# Tuning a minibinder against a Sphingomonadaceae DUF6265 domain-containing protein

Target: MTKLIPALAYGLLLSLSLSGKARAGDLPEWLTGEWIQQRADRWAEEVWTLPRGGTMIGVGRNGRGESQLGWEVLRLVRAADGTLTLHAAPEGGEPTMFALVEQGVRDISFANPDHDYPQRIRYWREGRLLMAETSKMDGTETQSWTYAPAGD

Starting binder: PIPDPDGFEGLSPEENAFRQASNDALMSLFRAIDAAEDDEERKKLAEALDEVSRASDEVIEGFKARRKQ

Folding the sequences together gives this model.
């Protein structure tokens, strides 16, 4: 009665973590406030609430002199899995969703490659200023805003 | 922010280049206004900002008018 002892294979399967950085993000509290760009008769305004319940709520509008020309409703939503999405609803209509693609300390960018325009939306701070930028995915057709805190 | 939708369809390289240069100039003036510590300098920069904004609008309206011909 002979039993062979099988060789113990110390095959350590090193599962290399292929997890790149998830597009999880934090709601950007530094975006909170009332923001205005004024140049000649052109005005643009944006207002953002403090983060609460995984959401920030915003509104935007623009105009010339006494005339409003457009408005939108905005939301930043942090899902249960930590992913962050910007929702933009021109004139309160059907929202377009933009996924988080980059986040720094006071710099955040969202994208939707399937949207016509914009495909990218970026917010960042420069001192007291709030900066915003829209573009195509390749950075062409850039439009920019330089907002100051309201109340001057 | 609410982008200008008129700026996307059929823009010439010339109009695109002008819009980019105009945007860069306006942004530089906004940054300079925010950084100014002297009220007189801030006022001069604000006047320059408004002049650039008006001139840019006139040039862009010229581009738009040519596209409609």
């Amino acid at each position: 009665m002979t039993k062979l002892i099988p060789a113990l294979a110390y095959g350590l399967l090193l599962s290399l973590s292929l997890s790149g950085k998830a597009r999880a993000g934090d709601l950007p509290e530094w975006l909170t406030g009332e923001w205005i760009q004024q140049r000649a008769d052109r005005w643009a305004e944006e207002v953002w609430t403090l983060p609460r319940g995984g959401t920030m709520i915003g509104v935007g509008r623009n105009g010339r002199g006494e005339s409003q020309l457009g408005w939108e409703v905005l939301r930043l939503v942090r899902a249960a899995d930590g992913t962050l999405t910007l929702h933009a609803a021109p004139e309160g209509g059907e929202p377009t969703m933009f996924a988080l693609v980059e986040q720094g300390v006071r710099d955040i960018s969202f994208a939707n490659p399937d949207h016509d325009y914009p495909q990218r939306i970026r917010y960042w701070r420069e001192g007291r200023l709030l900066m915003a930028e829209t573009s195509k995915m390749d950075g062409t057709e850039t439009q920019s805003w330089t907002y100051a805190p309201a109340g001057d | 922010p609410i982008p200008d939708p008129d700026g996307f369809e059929g823009l010439s390289p010339e109009e695109n280049a002008f819009r980019q240069a105009s945007n860069d100039a306006l942004m530089s003036l906004f940054r300079a206004i925010d950084a100014a510590e002297d009220d007189e300098e801030r006022k001069k920069l604000a006047e320059a900002l408004d002049e650039v904004s008006r001139a840019s609008d006139e040039v862009i309206e010229g581009f738009k008018a040519r596209r409609k011909q």

All structures and binding outcomes here are computed predictions, not measurements.

## Round 1

Could the binder mutations p.Ile2Tyr/p.Asp34Gln strengthen binding?

Prediction: No, binding likely falls sharply. In the template, our best design so far, Ile2 nestles against target Arg61, Asn62, Trp71 and Glu72. Asp34, on helix 1, forms a salt bridge with target Arg128. Added bulk or lost charge could be responsible, but the variant has no reliable pose to inspect.

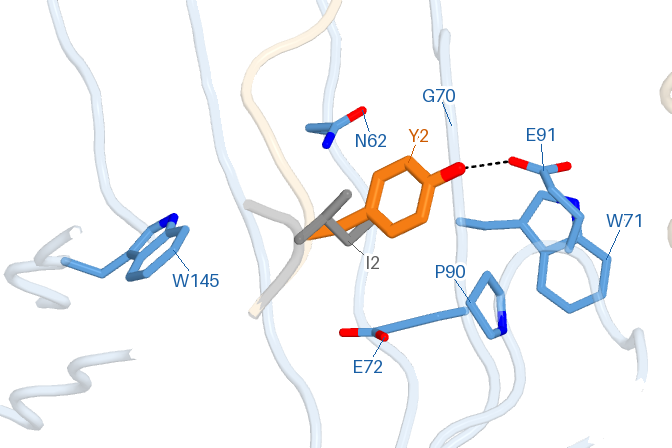
p.Ile2Tyr near target Asn62, Trp71 and Glu72, with the old side chain gray, the new one orange and target residues blue. Dashes in these pictures mark polar contacts in a single prediction; the discussion ignores those that don't recur across predictions.

## Round 2

Is binding preserved with p.Pro1Lys/p.Asp4Met?

Prediction: No, it is greatly reduced. In the opening loop, Pro1 rests on target Tyr123, Ala132 and Trp145, while Asp4's backbone hydrogen-bonds to target Gln143. Lysine may suit that largely aromatic patch poorly, though the complex is too uncertain to tell.

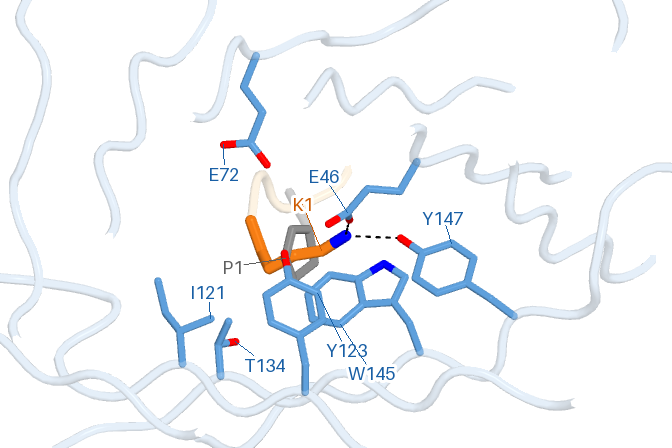
p.Pro1Lys near target Tyr123 and Trp145.

## Round 3

Would a colleague be right that p.Ile2Val/p.Asp34Ala binds more poorly?

Prediction: Yes, much more poorly. Valine shortens the loop's hydrophobic side chain, and alanine cannot pair with target Arg128. No dependable pose emerges to separate their effects.

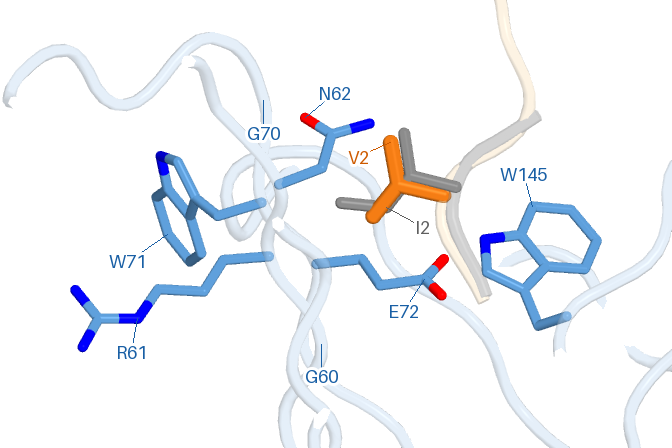
p.Ile2Val near target Asn62 and Trp71.

## Round 4

Is p.Asp34Asn/p.Leu49Gln a favourable change?

Prediction: No, strongly unfavourable. Neutral Asn34 keeps touching target Leu129 but loses the salt bridge. On helix 2, Gln49 gives up leucine's packing against target Arg39, as does the binder's Phe30. An arginine's long stem is a useful surface for nonpolar side chains, so uncovering it may be costly.

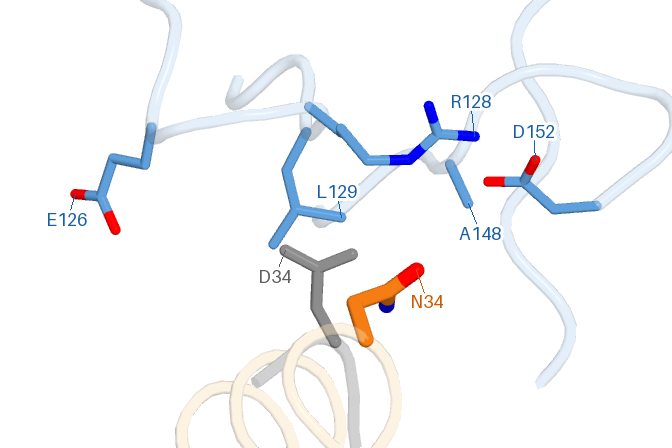
p.Asp34Asn near target Arg128 and Leu129.

## Round 5

Does p.Phe8His/p.Leu49Glu impair binding?

Prediction: Yes, binding is impaired. In the loop, His8 keeps phenylalanine's contacts with target Tyr117 and Glu141 but not Gln143. Glu49 only grazes target Gln38 and Arg39, forming no salt bridge to replace leucine's packing.

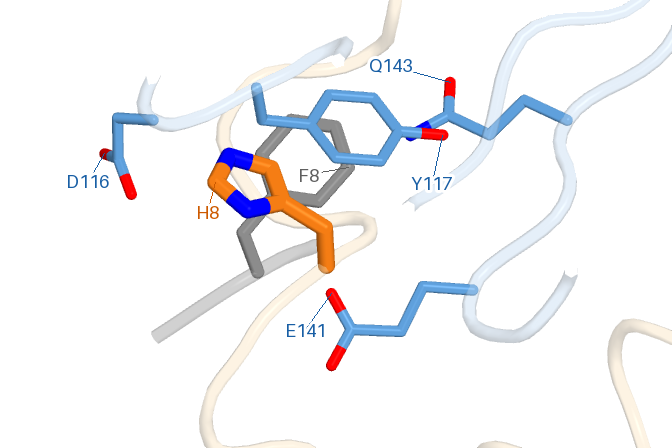
p.Phe8His near target Tyr117, Glu141 and Gln143.

## Round 6

Is p.Asn23Glu/p.Glu61Asp a worse binder than the template?

Prediction: No, it's better. On helix 1, position 23 trades a hydrogen bond with target Ser144 for a salt bridge with target Arg39. On helix 2, Asp61 pairs with target Arg64, where glutamate had no lasting contact. Either acid could be helping on this arginine-rich surface, and both join the template.

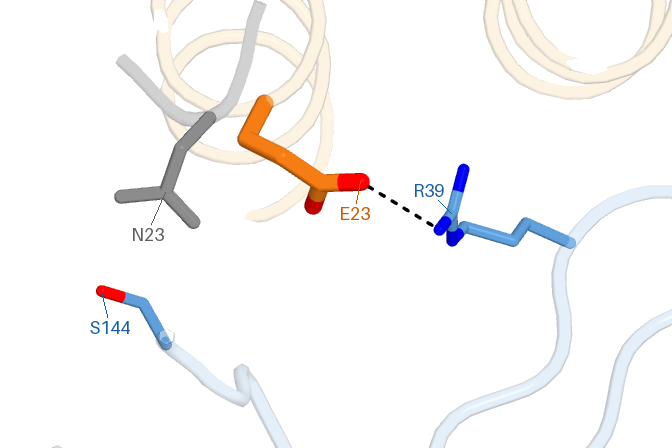
p.Asn23Glu near target Arg39 and Ser144.

## Round 7

Could p.Phe30Ile/p.Arg31Tyr on helix 1 boost binding?

Prediction: No, binding likely drops steeply. Ile30 keeps target Thr146 and gains Leu129, but loses the ring's contacts with Gln37 and Arg39. Tyr31 replaces a salt bridge to target Glu126 with a hydrogen bond and packing, perhaps a poor exchange.

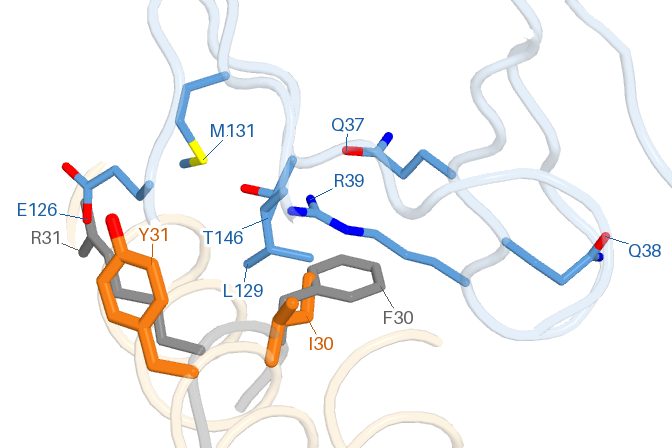
p.Phe30Ile/p.Arg31Tyr near target Gln37, Arg39, Glu126 and Thr146.

## Round 8

Does binding hold up with p.Glu23Met/p.Leu49Tyr?

Prediction: No, it is much weaker. Met23 touches target Arg39 without glutamate's charge pairing. Tyr49 keeps packing on that arginine and hydrogen-bonds to the target's Gln38 backbone, but the binder's Phe30 loses target Gln37. The new bond apparently cannot offset the losses.

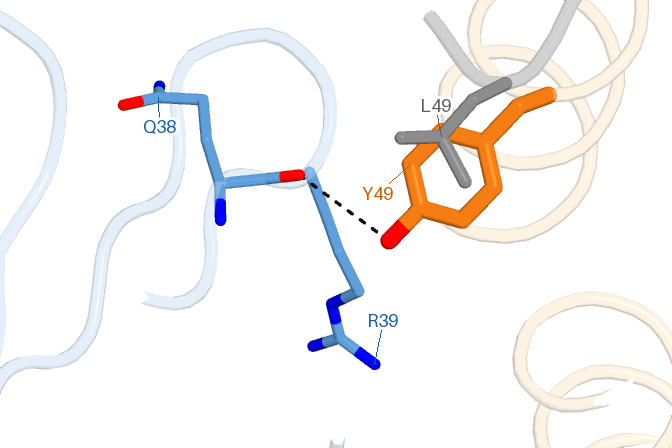
p.Leu49Tyr near target Gln38 and Arg39.

## Round 9

Suppose a colleague expects weaker binding from p.Leu26Tyr/p.Asp61Gly: are they right?

Prediction: Yes, by a wide margin. Tyr26, on helix 1, still lies against target Arg39 and adds a hydrogen bond to the Gln38 backbone. However, the binder's Phe30 loses target Gln37 and Arg39, suggesting crowding. Gly61 drops the bridge to target Arg64 and may loosen helix 2.

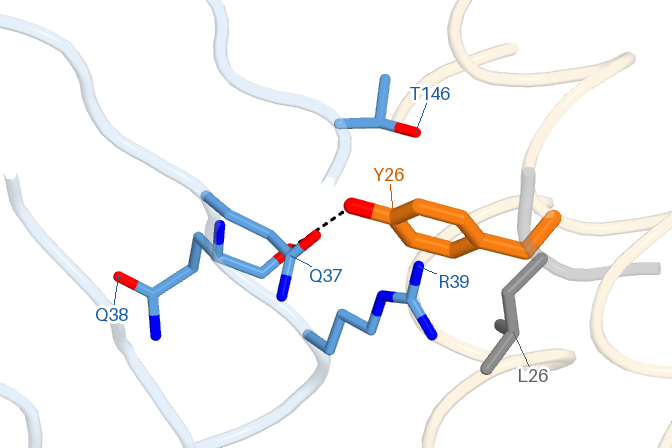
p.Leu26Tyr near target Gln37, Gln38 and Arg39.

## Round 10

Would p.Gly7Leu/p.Met27Thr be good for binding?

Prediction: Yes, it is favourable. Leu7 gives the loop a side chain to lay against target Gln143, which glycine scarcely reached. On helix 1, Thr27 only brushes target Met131, where methionine packed. Leucine's added contact is a plausible but untested explanation, and both mutations enter the template.

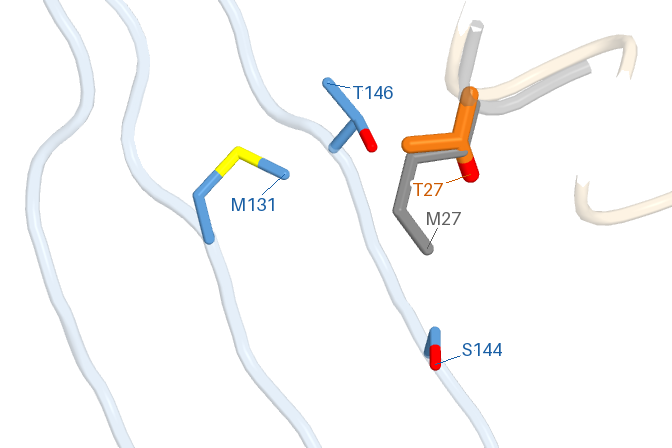
p.Met27Thr near target Met131 and Thr146.

## Round 11

Does p.Phe30Glu/p.Asp34Ala harm binding?

Prediction: No, binding stays about level, and the template stands. Glu30 engages phenylalanine's partners through polar chemistry, hydrogen-bonding to target Gln37 and Thr146 and pairing with Arg39. Ala34 keeps target Leu129 but abandons Arg128, a loss the new bonds may offset.

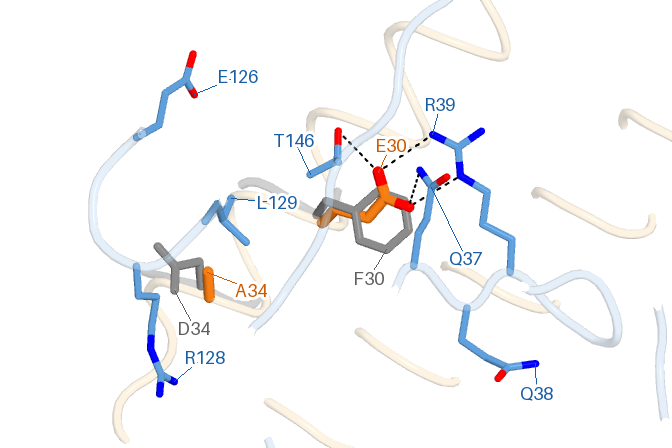
p.Phe30Glu/p.Asp34Ala near target Gln37, Arg39, Arg128 and Thr146.

## Round 12

Is p.Ile2Val/p.Phe30Glu worse at binding than the template?

Prediction: No, they're comparable, so the template stays. Val2 loses target Arg61 and Asn62 but holds Gly70, Trp71 and Glu72, while Glu30 repeats its polar contacts. Both mutations from round 3 have now been tolerated, so their effects seem to depend on context.

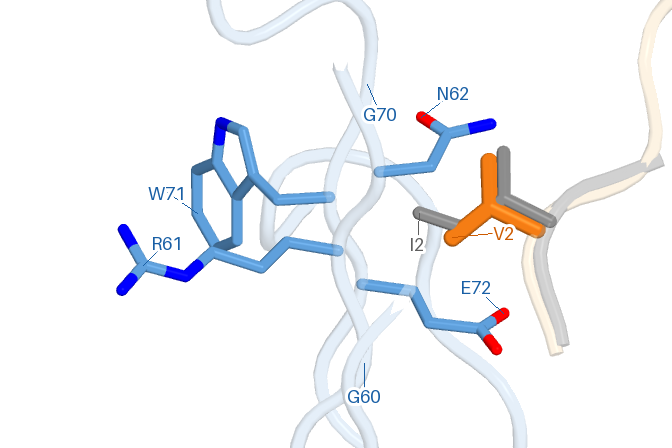
p.Ile2Val near target Gly70, Trp71 and Glu72.

## Round 13

Could p.Phe30Glu/p.Asp38Ser improve binding?

Prediction: No, binding likely stays level, and neither mutation is kept. Binder position 38, in the loop between the helices, makes no lasting target contact either way. That suggests Glu30's bonds to target Gln37, Arg39 and Thr146 are worth about as much as phenylalanine's packing.

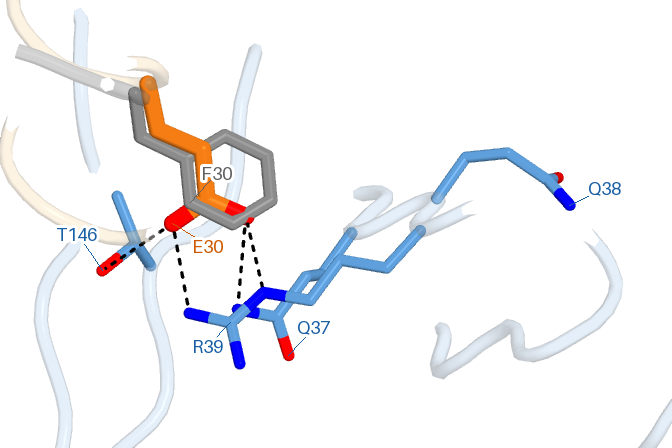
p.Phe30Glu near target Gln37, Arg39 and Thr146.

## Round 14

Is binding maintained with p.Asp4Phe/p.Leu49Asn?

Prediction: No, it is greatly reduced. Phe4 keeps the backbone hydrogen bond to target Gln143, but its ring gains nothing, and neighbouring Pro3 loses target Trp145. Short, polar Asn49 lets go of target Arg39, and the binder's Asp50 loses its bond to the target's Ala40 backbone. Both regions may be unsettled.

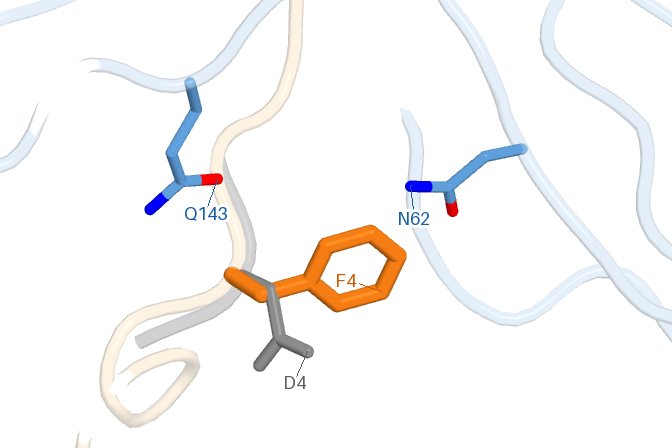
p.Asp4Phe near target Asn62 and Gln143.

## Round 15

If a colleague says p.Phe8Asn/p.Glu23Leu binds more poorly, should we agree?

Prediction: Yes, it is weaker. Asn8 hardly reaches target Glu141, where the phenyl ring rested. Leu23 forfeits the salt bridge to target Arg39 and finds no replacement. Either loss could explain the decline.

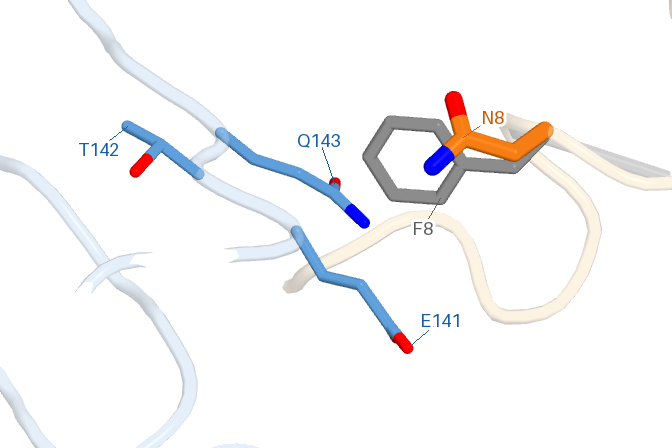
p.Phe8Asn near target Glu141 and Gln143.

## Round 16

Is p.Ile2Val/p.Phe8Tyr a change for the better?

Prediction: It is neutral, and the template remains. Val2 keeps isoleucine's contacts except target Arg61. Tyr8 still rests on target Glu141 and adds a hydrogen bond to the Thr142 backbone. These conservative swaps seem to preserve the loop's fit.

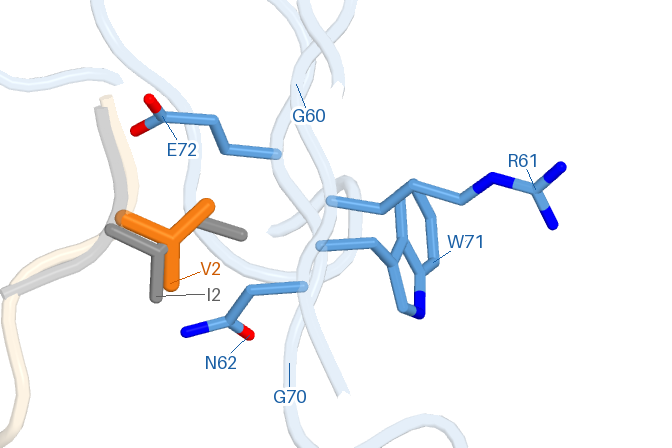
p.Ile2Val near target Arg61, Asn62 and Trp71.

## Round 17

Does p.Pro1Arg/p.Asp57Lys weaken binding?

Prediction: Yes, severely. Arginine replaces the compact proline beside target Tyr123 and Trp145. On helix 2, lysine reverses the charge that paired with target Arg42 and Arg64. Repulsion is plausible, but the model finds no trustworthy pose to confirm it.

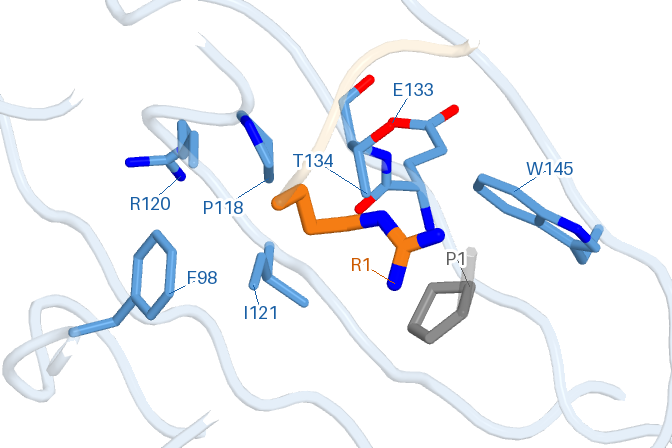
p.Pro1Arg near target Ile121, Thr134 and Trp145, with the variant overlaid on the template's pose.

## Round 18

Does p.Asp34Glu/p.Ser53His bind less well than the template?

Prediction: Yes, far less well. Glu34 retains the salt bridge to target Arg128, though its backbone no longer bonds there. On helix 2, His53 keeps serine's contact with target Arg39 and hydrogen-bonds to target Arg42. Yet the binder's Phe30, Leu49 and Asp50 lose contacts along target Gln37 to Ala40, so the larger side chains may displace the helices.

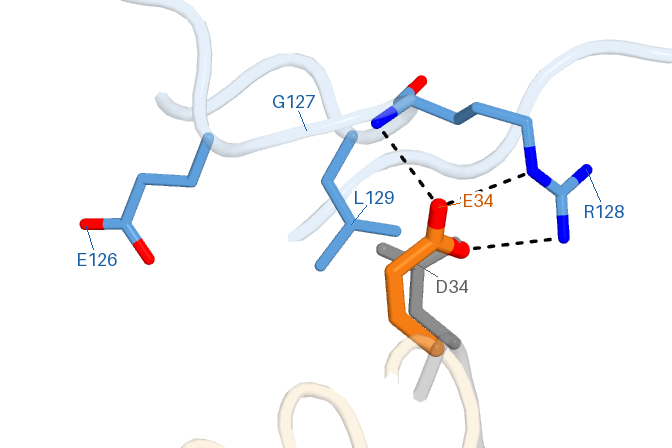
p.Asp34Glu near target Arg128 and Leu129.

## Round 19

Could p.Phe30Ile/p.Asp34Asn tighten binding?

Prediction: No, it likely reduces binding. Ile30 touches target Arg39 and Thr146 but misses Gln37. Asn34 hydrogen-bonds to target Arg128 without a salt bridge, and unlike Glu30 in round 11, isoleucine offers no polar bonds that might compensate.

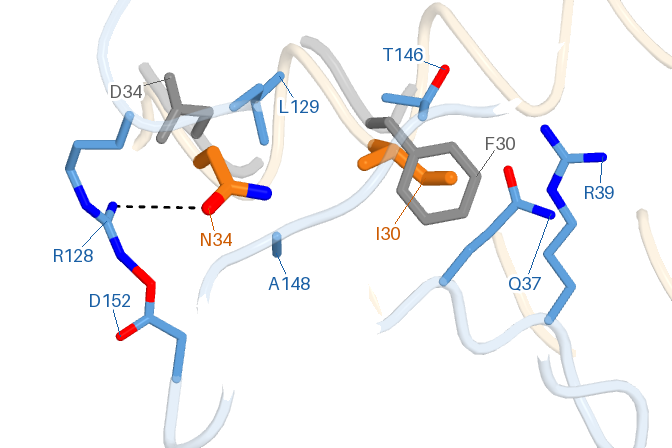
p.Phe30Ile/p.Asp34Asn near target Gln37, Arg39, Arg128 and Thr146.

## What this target wants

The best design comes from round 10 and carries p.Gly7Leu/p.Asn23Glu/p.Met27Thr/p.Glu61Asp. It has a confidently modelled interface and is predicted to bind better than the starting binder.

Final binder: PIPDPDLFEGLSPEENAFRQASEDALTSLFRAIDAAEDDEERKKLAEALDEVSRASDEVIDGFKARRKQ

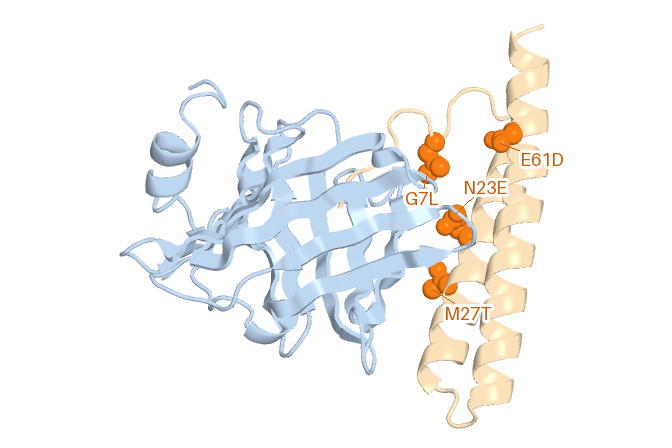
The final complex, with the target pale blue, the binder pale orange and side chains that differ from the start as orange spheres.

Mutations came in pairs, so individual preferences are inferences. In the binder's opening loop, the predictions favour compact nonpolar residues: Pro1 and Pro3 against target Trp145, isoleucine or valine at position 2 against target Trp71, and Leu7 against target Gln143. Position 8 suits phenylalanine or tyrosine.

On the helices, they favour surrounding target Arg39 with the charge of Glu23, the packing of Leu26 and Leu49, and a small Ser53. Position 30 takes phenylalanine or glutamate. Complementary charges complete the interface: Arg31 for target Glu126, Asp34 for target Arg128, and Asp57 for target Arg42 and Arg64. Losing Asp34 is tolerated only alongside Glu30.

The predictions argue against basic residues at binder positions 1 and 57, uncharged replacements for Glu23, isoleucine at 30, polar replacements for Leu49, and bulky rings crowded around target Arg39, even when they add a hydrogen bond.